User: The target is a YjeF C-terminal domain-containing protein from Nitritalea halalkaliphila.

Target sequence: MLWLSGLAWQKFSEAEWLGFLQQLPFPVVLDADALNLVAKYPGSRALIPKGSILTPHVKEFERLVGPAGDQEERIQQAKTFAQAHDCIVVVKGAHSLIALPNGQSFFNSTGSPYMATAGSGDVLTGMLLAFLGMGYTSEHAALCGVFYHGLAGELAGAKLKRGTLASDIIAHIPEALFPDIEDG

Starting minibinder: MSERAERIRRAAAEVVERIRAGGDSSEAVVEVVEALLRRFAARIDGDDDDYDPFDRAASLGLRLVEEQ

Predicted starting complex, target first:
């Protein structure tokens, strides 16, 4: 089963953190404070369950692998990390980069600037967990989660503009997944 | 009842239980997991078991980054 980034990880000693990772029997989603612990304790990387999905924003990713001089270098850093640790790396941005452990990478085309609101990252985490819980491979869960999160954000943002909240994104997930295209 | 829909409902209950038991977590995450999994299970039970959101995502919005 899957794990959320919302735990108070900043209180963990290195031994507690590594011990926790070693005991995980399934892929997890790592975001926020969990990613900062991976950066802080490099021994973590070998213990990340295979098929886990990491969702750093650019600064969190730079803590993991160092800065990039350009986007081409950032793509290569993400591919290298995903391959080395058999995980999926989602570098969040206006067009999120998704690097797979097989060496493929993708840019997502959906999203809205109005999604830059508190809690939007937690919505993405929930979508990733939901797709994993449905039995999708980690690769497909990451691709679907990023795409439909962005599409739900487009739908919410088109209506609410700067007033868009994370709860509005959630409310538009059904429309994103099940467009009313047959009977209107 | 579809076996797939039943697995999805069980997964929803297990994920929500782990979120709540695992400590501090965002209410938004719980809401998304419950809503998404419940809607998929209902869609599968409604005999739309061919629906795969991956096919739509792949056709509409993912751009492969070519090998450098």
């Amino acid at each position: 089963m899957l794990w959320l980034s919302g735990l108070a990880w900043q209180k963990f000693s290195e031994a507690e953190w590594l011990g926790f990772l070693q005991q995980l029997p399934f892929p997890v989603v790592l975001d926020a404070d969990a990613l900062n612990l991976v950066a802080k304790y490099p021994g973590s990387r070998a213990l990340i369950p295979k098929g886990s999905i990491l969702t750093p924003h650019v600064k969190e990713f730079e803590r993991l692998v160092g800065p990039a001089g350009d986007q081409e270098e950032r793509i290569q850093q993400a591919k290298t990390f995903a391959q080395a640790h058999d995980c999926i790396v989602v570098v969040k941005g206006a067009h999120s980069l998704i690097a797979l452990p097989n060496g493929q990478s993708f840019f997502n085309s959906t999203g809205s600037p109005y999604m830059a609101t508190a809690g939007s990252g937690d919505v993405l985490t929930g979508m990733l967990l939901a797709f994993l819980g449905m039995g999708y491979t980690s690769e497909h869960a990451a691709l679907c989660g990023v795409f439909y999160h962005g599409l739900a954000g487009e739908l919410a943002g088109a209506k609410l503009k700067r007033g868009t909240l994370a709860s509005d994104i959630i409310a538009h997930i059904p429309e994103a997944l099940f467009p009313d295209i047959e009977d209107g | 009842m579809s076996e797939r829909a039943e697995r999805i409902r069980r997964a929803a209950a297990e994920v929500v239980e782990r979120i709540r038991a695992g400590g501090d977590s965002s209410e938004a995450v719980v809401e998304v997991v419950e809503a998404l999994l419940r809607r998929f299970a209902a869609r599968i039970d409604g005999d739309d078991d061919d629906y795969d959101p991956f096919d739509r995502a792949a056709s509409l919005g993912l751009r492969l980054v070519e090998e450098q």

What is the site like?

Reply: It is largely helical and hydrophobic, including target M134, L143, F147 and I170, with acidic D122 and D180 nearby. The binder meets it with three helices and their loops. All structures and binding outcomes here are in silico predictions, not measurements. Each trial is compared with the baseline, the best design so far.

User: What do L37Y and L62F do?

Reply: Predicted affinity is about the same, so neither is kept. In helix 2, Y37 adds hydrogen bonds to the backbone of target A130 and M134. In the binder's tail, F62 reaches beyond target L143 to I98, F106 and F147. Helix 1 loses contacts, possibly offsetting these gains.

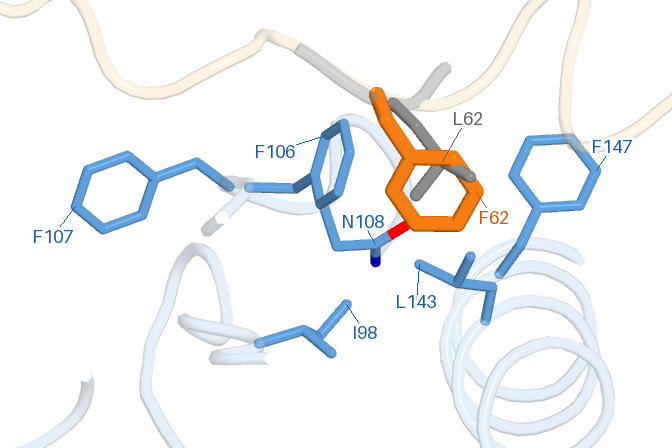
L62F, old side chain gray and new orange, with target I98, F106, L143 and F147 in blue. Only one of the repeated predictions is pictured each time, with dashes for its possible hydrogen bonds; the text follows the consensus of the predictions, so the two can differ.

User: And F40L with D52A?

Reply: The pair underperforms in silico and is dropped. Binder F40 lay against target M134 and F178, while D52 hydrogen-bonded to target Y136. The variant cannot be placed reliably, leaving the cause uncertain.

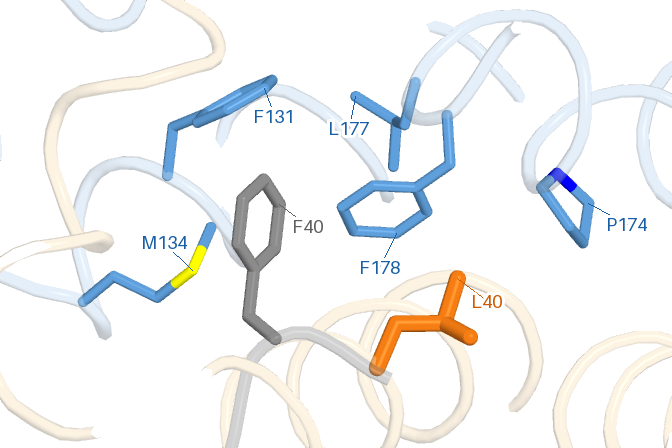
F40L with target M134, L177 and F178.

User: What about V15L, S25D, L62I and V65R?

Reply: The modelled interface holds level, and the baseline stays. L15 trades target M1 for L129, and position 25 still has no lasting contact. I62 and R65 only graze the target, losing the backbone pairing with its S105 at no evident net cost.

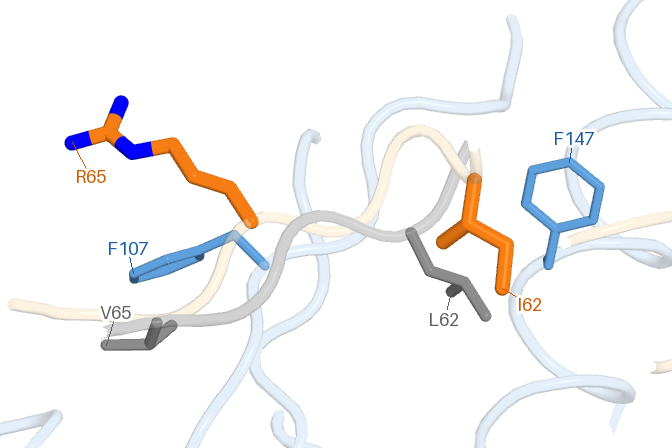
V65R and L62I near target F107 and F147, with the old binder overlaid on the new pose.

User: How do V29R and V32A fare?

Reply: They make a better predicted binder, which becomes the baseline. In helix 2, R29 forms a salt bridge with target D122, which valine could only rest against. A32 gives up valine's hydrophobic contacts, and the binder shifts, bringing I8 onto target P174 and F178. Charge pairing may help, but neither change is isolated.

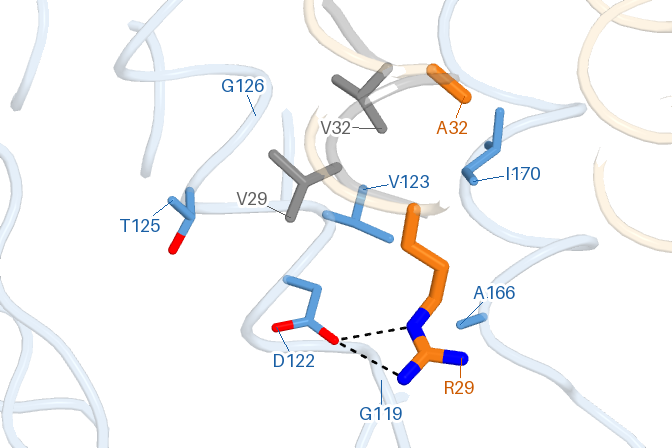
V29R and V32A with target D122, V123 and I170.

User: What follows from V33A, Y51V, L62M and R63Y?

Reply: Little changes in predicted affinity, and none is retained. A33 covers less hydrophobic surface, and V51 loses tyrosine's contacts with target L177 and F178. Perhaps in compensation, M62 reaches target F147 and Y63 meets target F106.

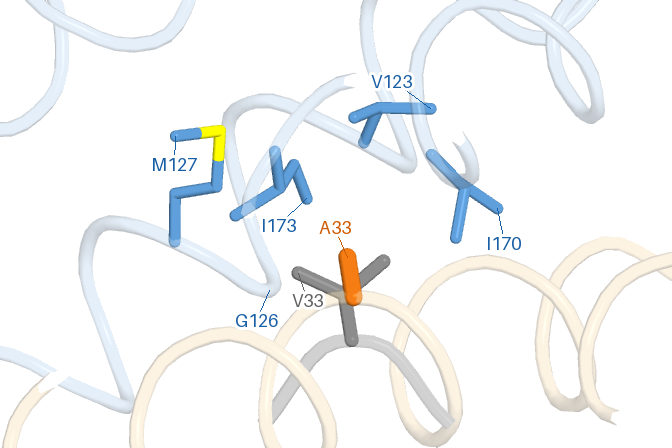
V33A with target V123, G126 and I173.

User: And R56V with R63K?

Reply: The modelled interface deteriorates, so the baseline stands. In helix 3, R56 hydrogen-bonded to the backbone of target A176 and touched P179; the shorter valine does neither. K63 preserves the backbone bond to target F107, making position 56 the likelier cause.

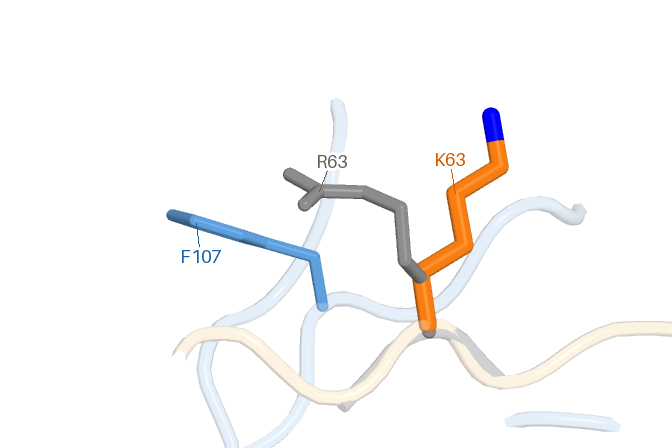
R63K beside target F107.

User: What does A12L do alone?

Reply: Predicted affinity is lower, so alanine stays. Leucine adds target A171 to the existing P174 contact, but its helix 1 neighbours R9 and V16 lose contacts. The extra bulk may disturb how that helix sits.

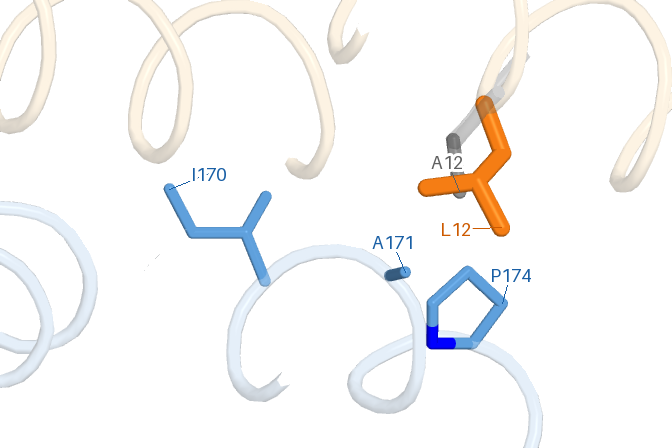
A12L with target A171 and P174.

User: How about R9F and R20F?

Reply: They tie with the baseline in silico and are set aside. F9 loses arginine's hydrogen bond to the backbone of target I181, while F20 settles against target S167 and I170, plausibly an even trade.

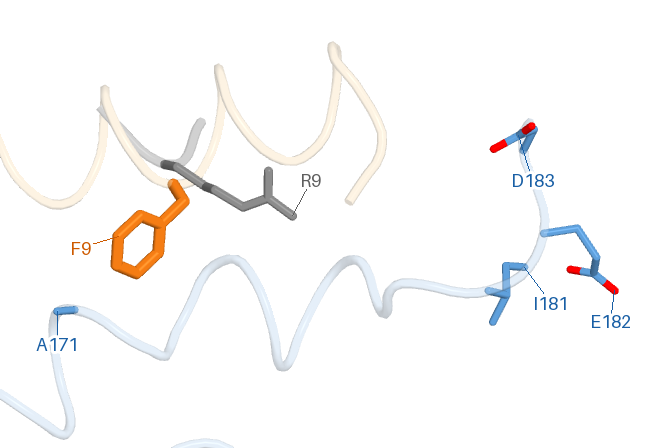
R9F near target A171 and I181.

User: And R18Q with A28L?

Reply: The modelled interface improves, and both carry forward. Neither position had a stable contact before. Now Q18 hydrogen-bonds to the backbone of target L2, and L28 spans target G119, D122, A166 and I170, surface that alanine presumably could not reach. The binder also shifts, placing helix 1 on target L129, so the credit cannot be divided.

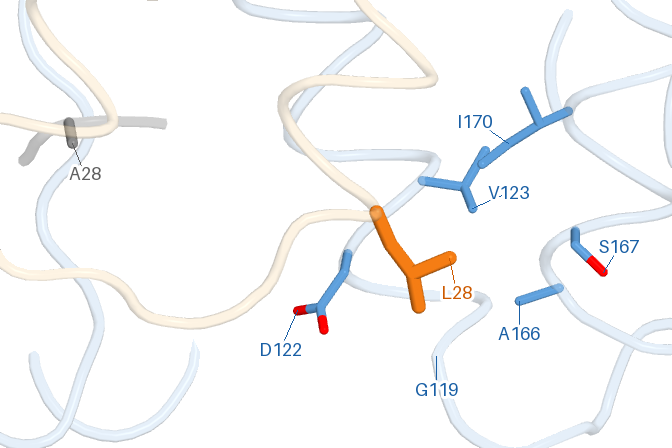
A28L with target G119, D122, A166 and I170, with the old binder overlaid on the new pose.

User: What happens with S26A and F54A?

Reply: This is a far poorer predicted binder, and it is discarded. A26 lacks the hydroxyl that bonded to target D122, and A54 lacks the ring that covered target H140, L143 and C144. Either loss, or both, could be responsible.

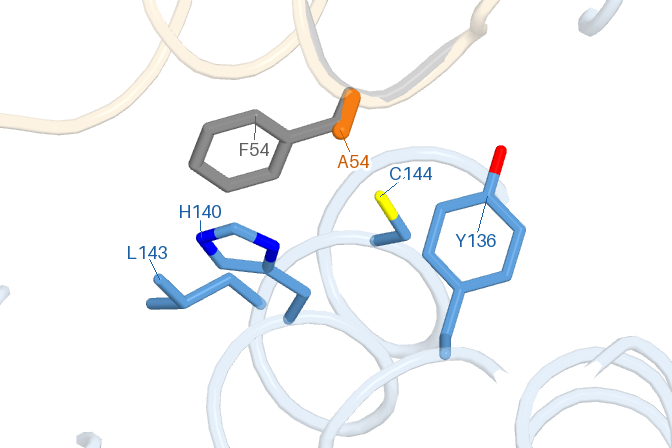
F54A with target Y136, H140, L143 and C144.

User: And L28Y with R29V?

Reply: Predicted affinity is lower, so L28 and R29 remain. Tyrosine keeps most of leucine's contacts but leaves target D122. Valine still touches that aspartate but cannot form the salt bridge. Weaker engagement there may explain the decline.

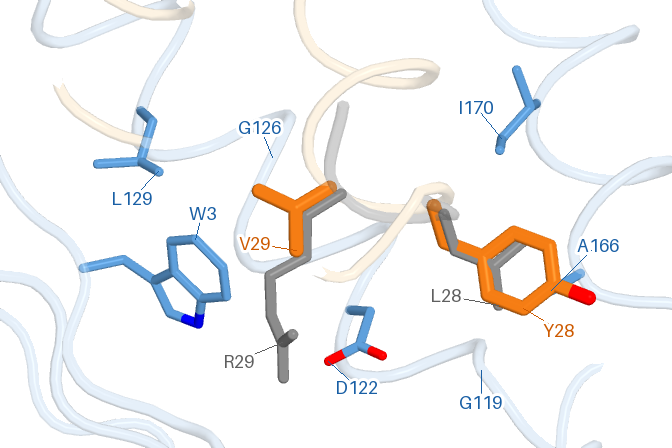
L28Y and R29V with target G119, D122 and I170.

User: What about A35V and E67Q?

Reply: Together they outperform the baseline in silico and replace it. In helix 2, V35 exchanges alanine's contact with target I173 for I170 and P174. Q67 loses a salt bridge to target K79, so fuller hydrophobic packing is the likelier benefit.

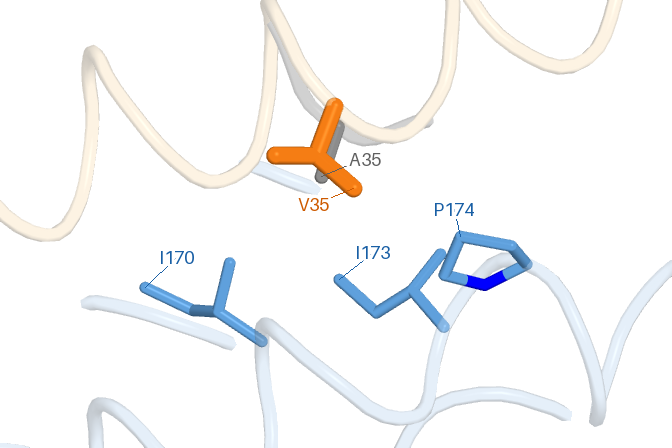
A35V with target I170, I173 and P174.

User: How do E31R and V65P compare?

Reply: Predicted binding is essentially unchanged, and so is the baseline. R31 loosens the contact with target I170. P65, having no amide hydrogen, loses the backbone bond to target S105 but still rests against S105 and F107.

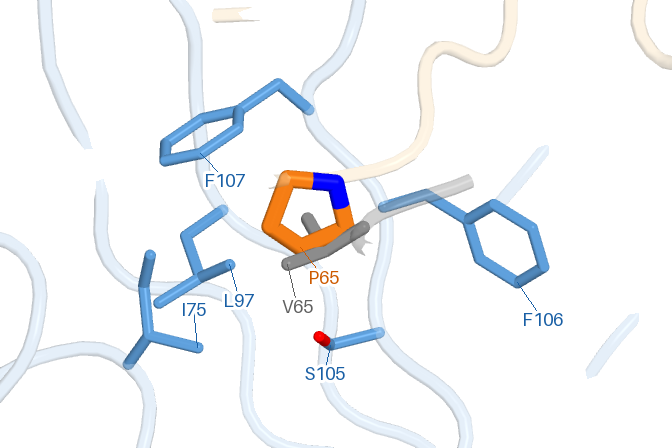
V65P with target I75, S105 and F107.

User: And R29T with R63K?

Reply: The design performs similarly in silico and is not adopted. T29 replaces the salt bridge to target D122 with a hydrogen bond to its backbone, while K63 keeps its pairing with target F107. A positive charge at 29 therefore seems optional.

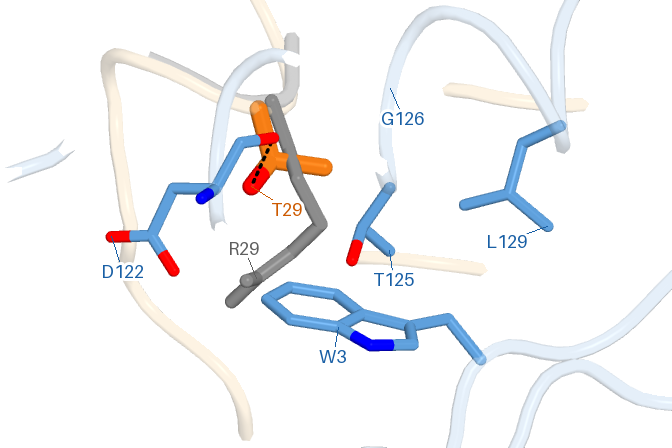
R29T with target W3, D122 and T125.

User: What do L64Y and V65T give?

Reply: The modelled interface is comparable, so neither is kept. Both preserve their packing and add hydrogen bonds, Y64 to target Q104 and T65 to target S105. These may merely replace bonds to water.

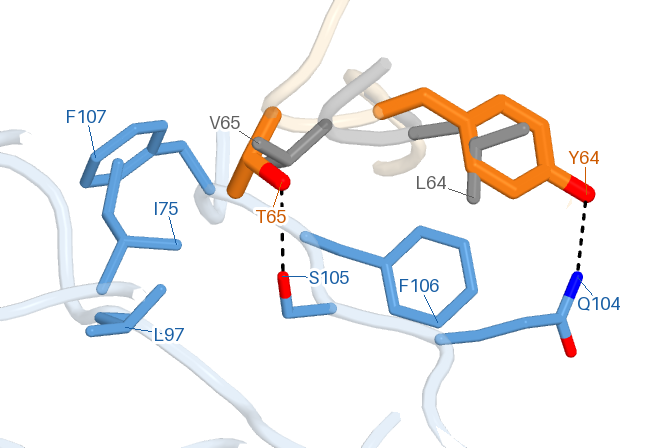
L64Y and V65T with target Q104, S105 and F106.

User: What about G22I, L28K, R43A and R63M?

Reply: Predicted affinity is far lower, and all are dropped. K28 abandons leucine's patch around target A166 and I170, which probably suits a charge poorly. A43 loses both target F178 and the salt bridge to D180. I22 finds no stable partner, M63 keeps its backbone bond, and the binder shifts. Positions 28 and 43 are the main suspects.

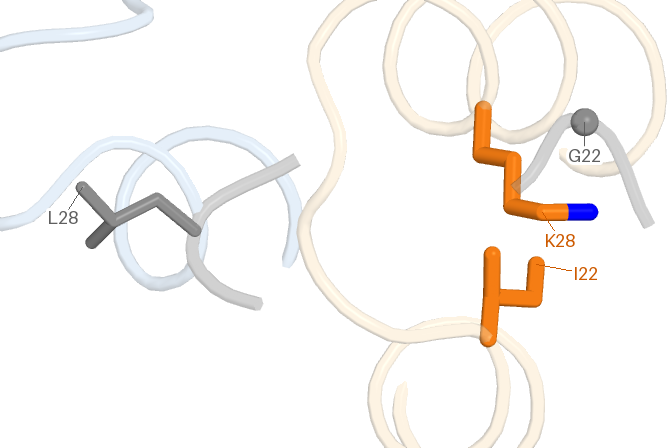
L28K and G22I, with the old binder overlaid on the new pose and no target residue close enough to draw.

User: And E31R, F54A, R63K and V65P together?

Reply: The result is a better predicted binder and the new baseline. R31 still touches target I170. A54 leaves the patch at target H140 and L143 for Y136, and P65 moves onto that patch as the tail gives up its backbone bonds to target S105, F107 and S109. Each change appeared earlier without a gain, suggesting they act together: removing the ring may make room for the tail.

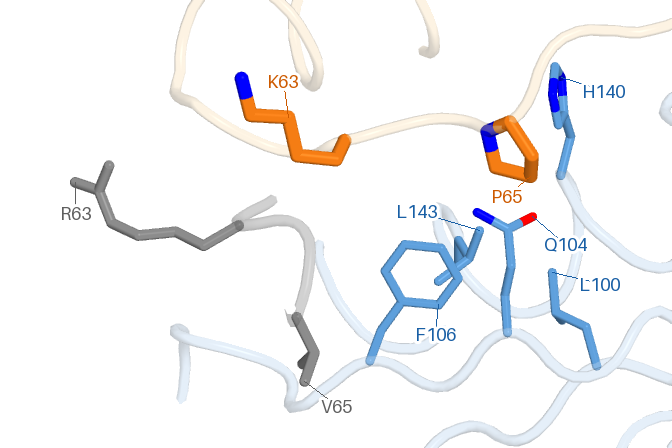
V65P and R63K with target L100, F106, H140 and L143, with the old binder overlaid on the new pose.

User: What does F40I do alone?

Reply: Predicted affinity is higher, and the change is kept. I40 retains target M134 and trades F178 for L177, while binder V33 and V35 gain contacts. The smaller, branched side chain may seat helix 2 better. The earlier leucine came with D52A on another baseline, so it is not directly comparable.

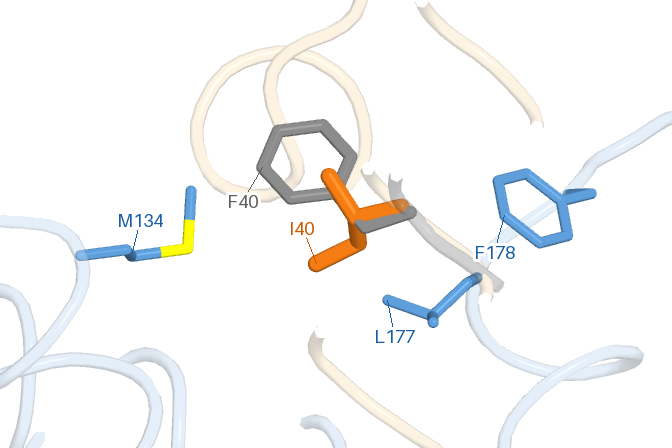
F40I with target M134, L177 and F178.

User: Which design is best overall?

Reply: The one carrying R18Q, A28L, V29R, E31R, V32A, A35V, F40I, F54A, R63K, V65P and E67Q. It far outperforms the start in silico, with a confidently modelled interface.

Its sequence: MSERAERIRRAAAEVVEQIRAGGDSSELRVRAVEVLLRRIAARIDGDDDDYDPADRAASLGLKLPEQQ

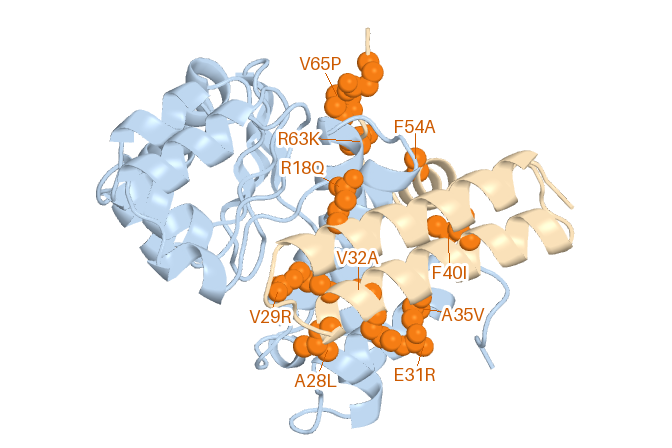
The final complex, target pale blue and binder pale orange, with side chains changed from the start as orange spheres.

User: What does this target want from a binder?

Reply: The predictions favor an aliphatic face on helix 2: binder L28 and V35 around target I170, and L36, L37 and I40 across target A130, M134 and L177, with a small A32 between. Polar partners flank it, with binder S26 and R29 at target D122 and R43 at target D180; threonine also seems acceptable at 29. Binder D52 bonds to target Y136, and the long R56 reaches the target backbone. Alanine at 54 is favored in the combination where the tail's L62, L64 and P65 cover target L143.

The predictions argue against leucine at 12. Less certainly, because the changes came in groups, they discourage lysine or tyrosine at 28 and removing the polar side chains at 26, 43, 52 or 56. Simply adding contacts or hydrogen bonds in the tail brings no clear predicted gain.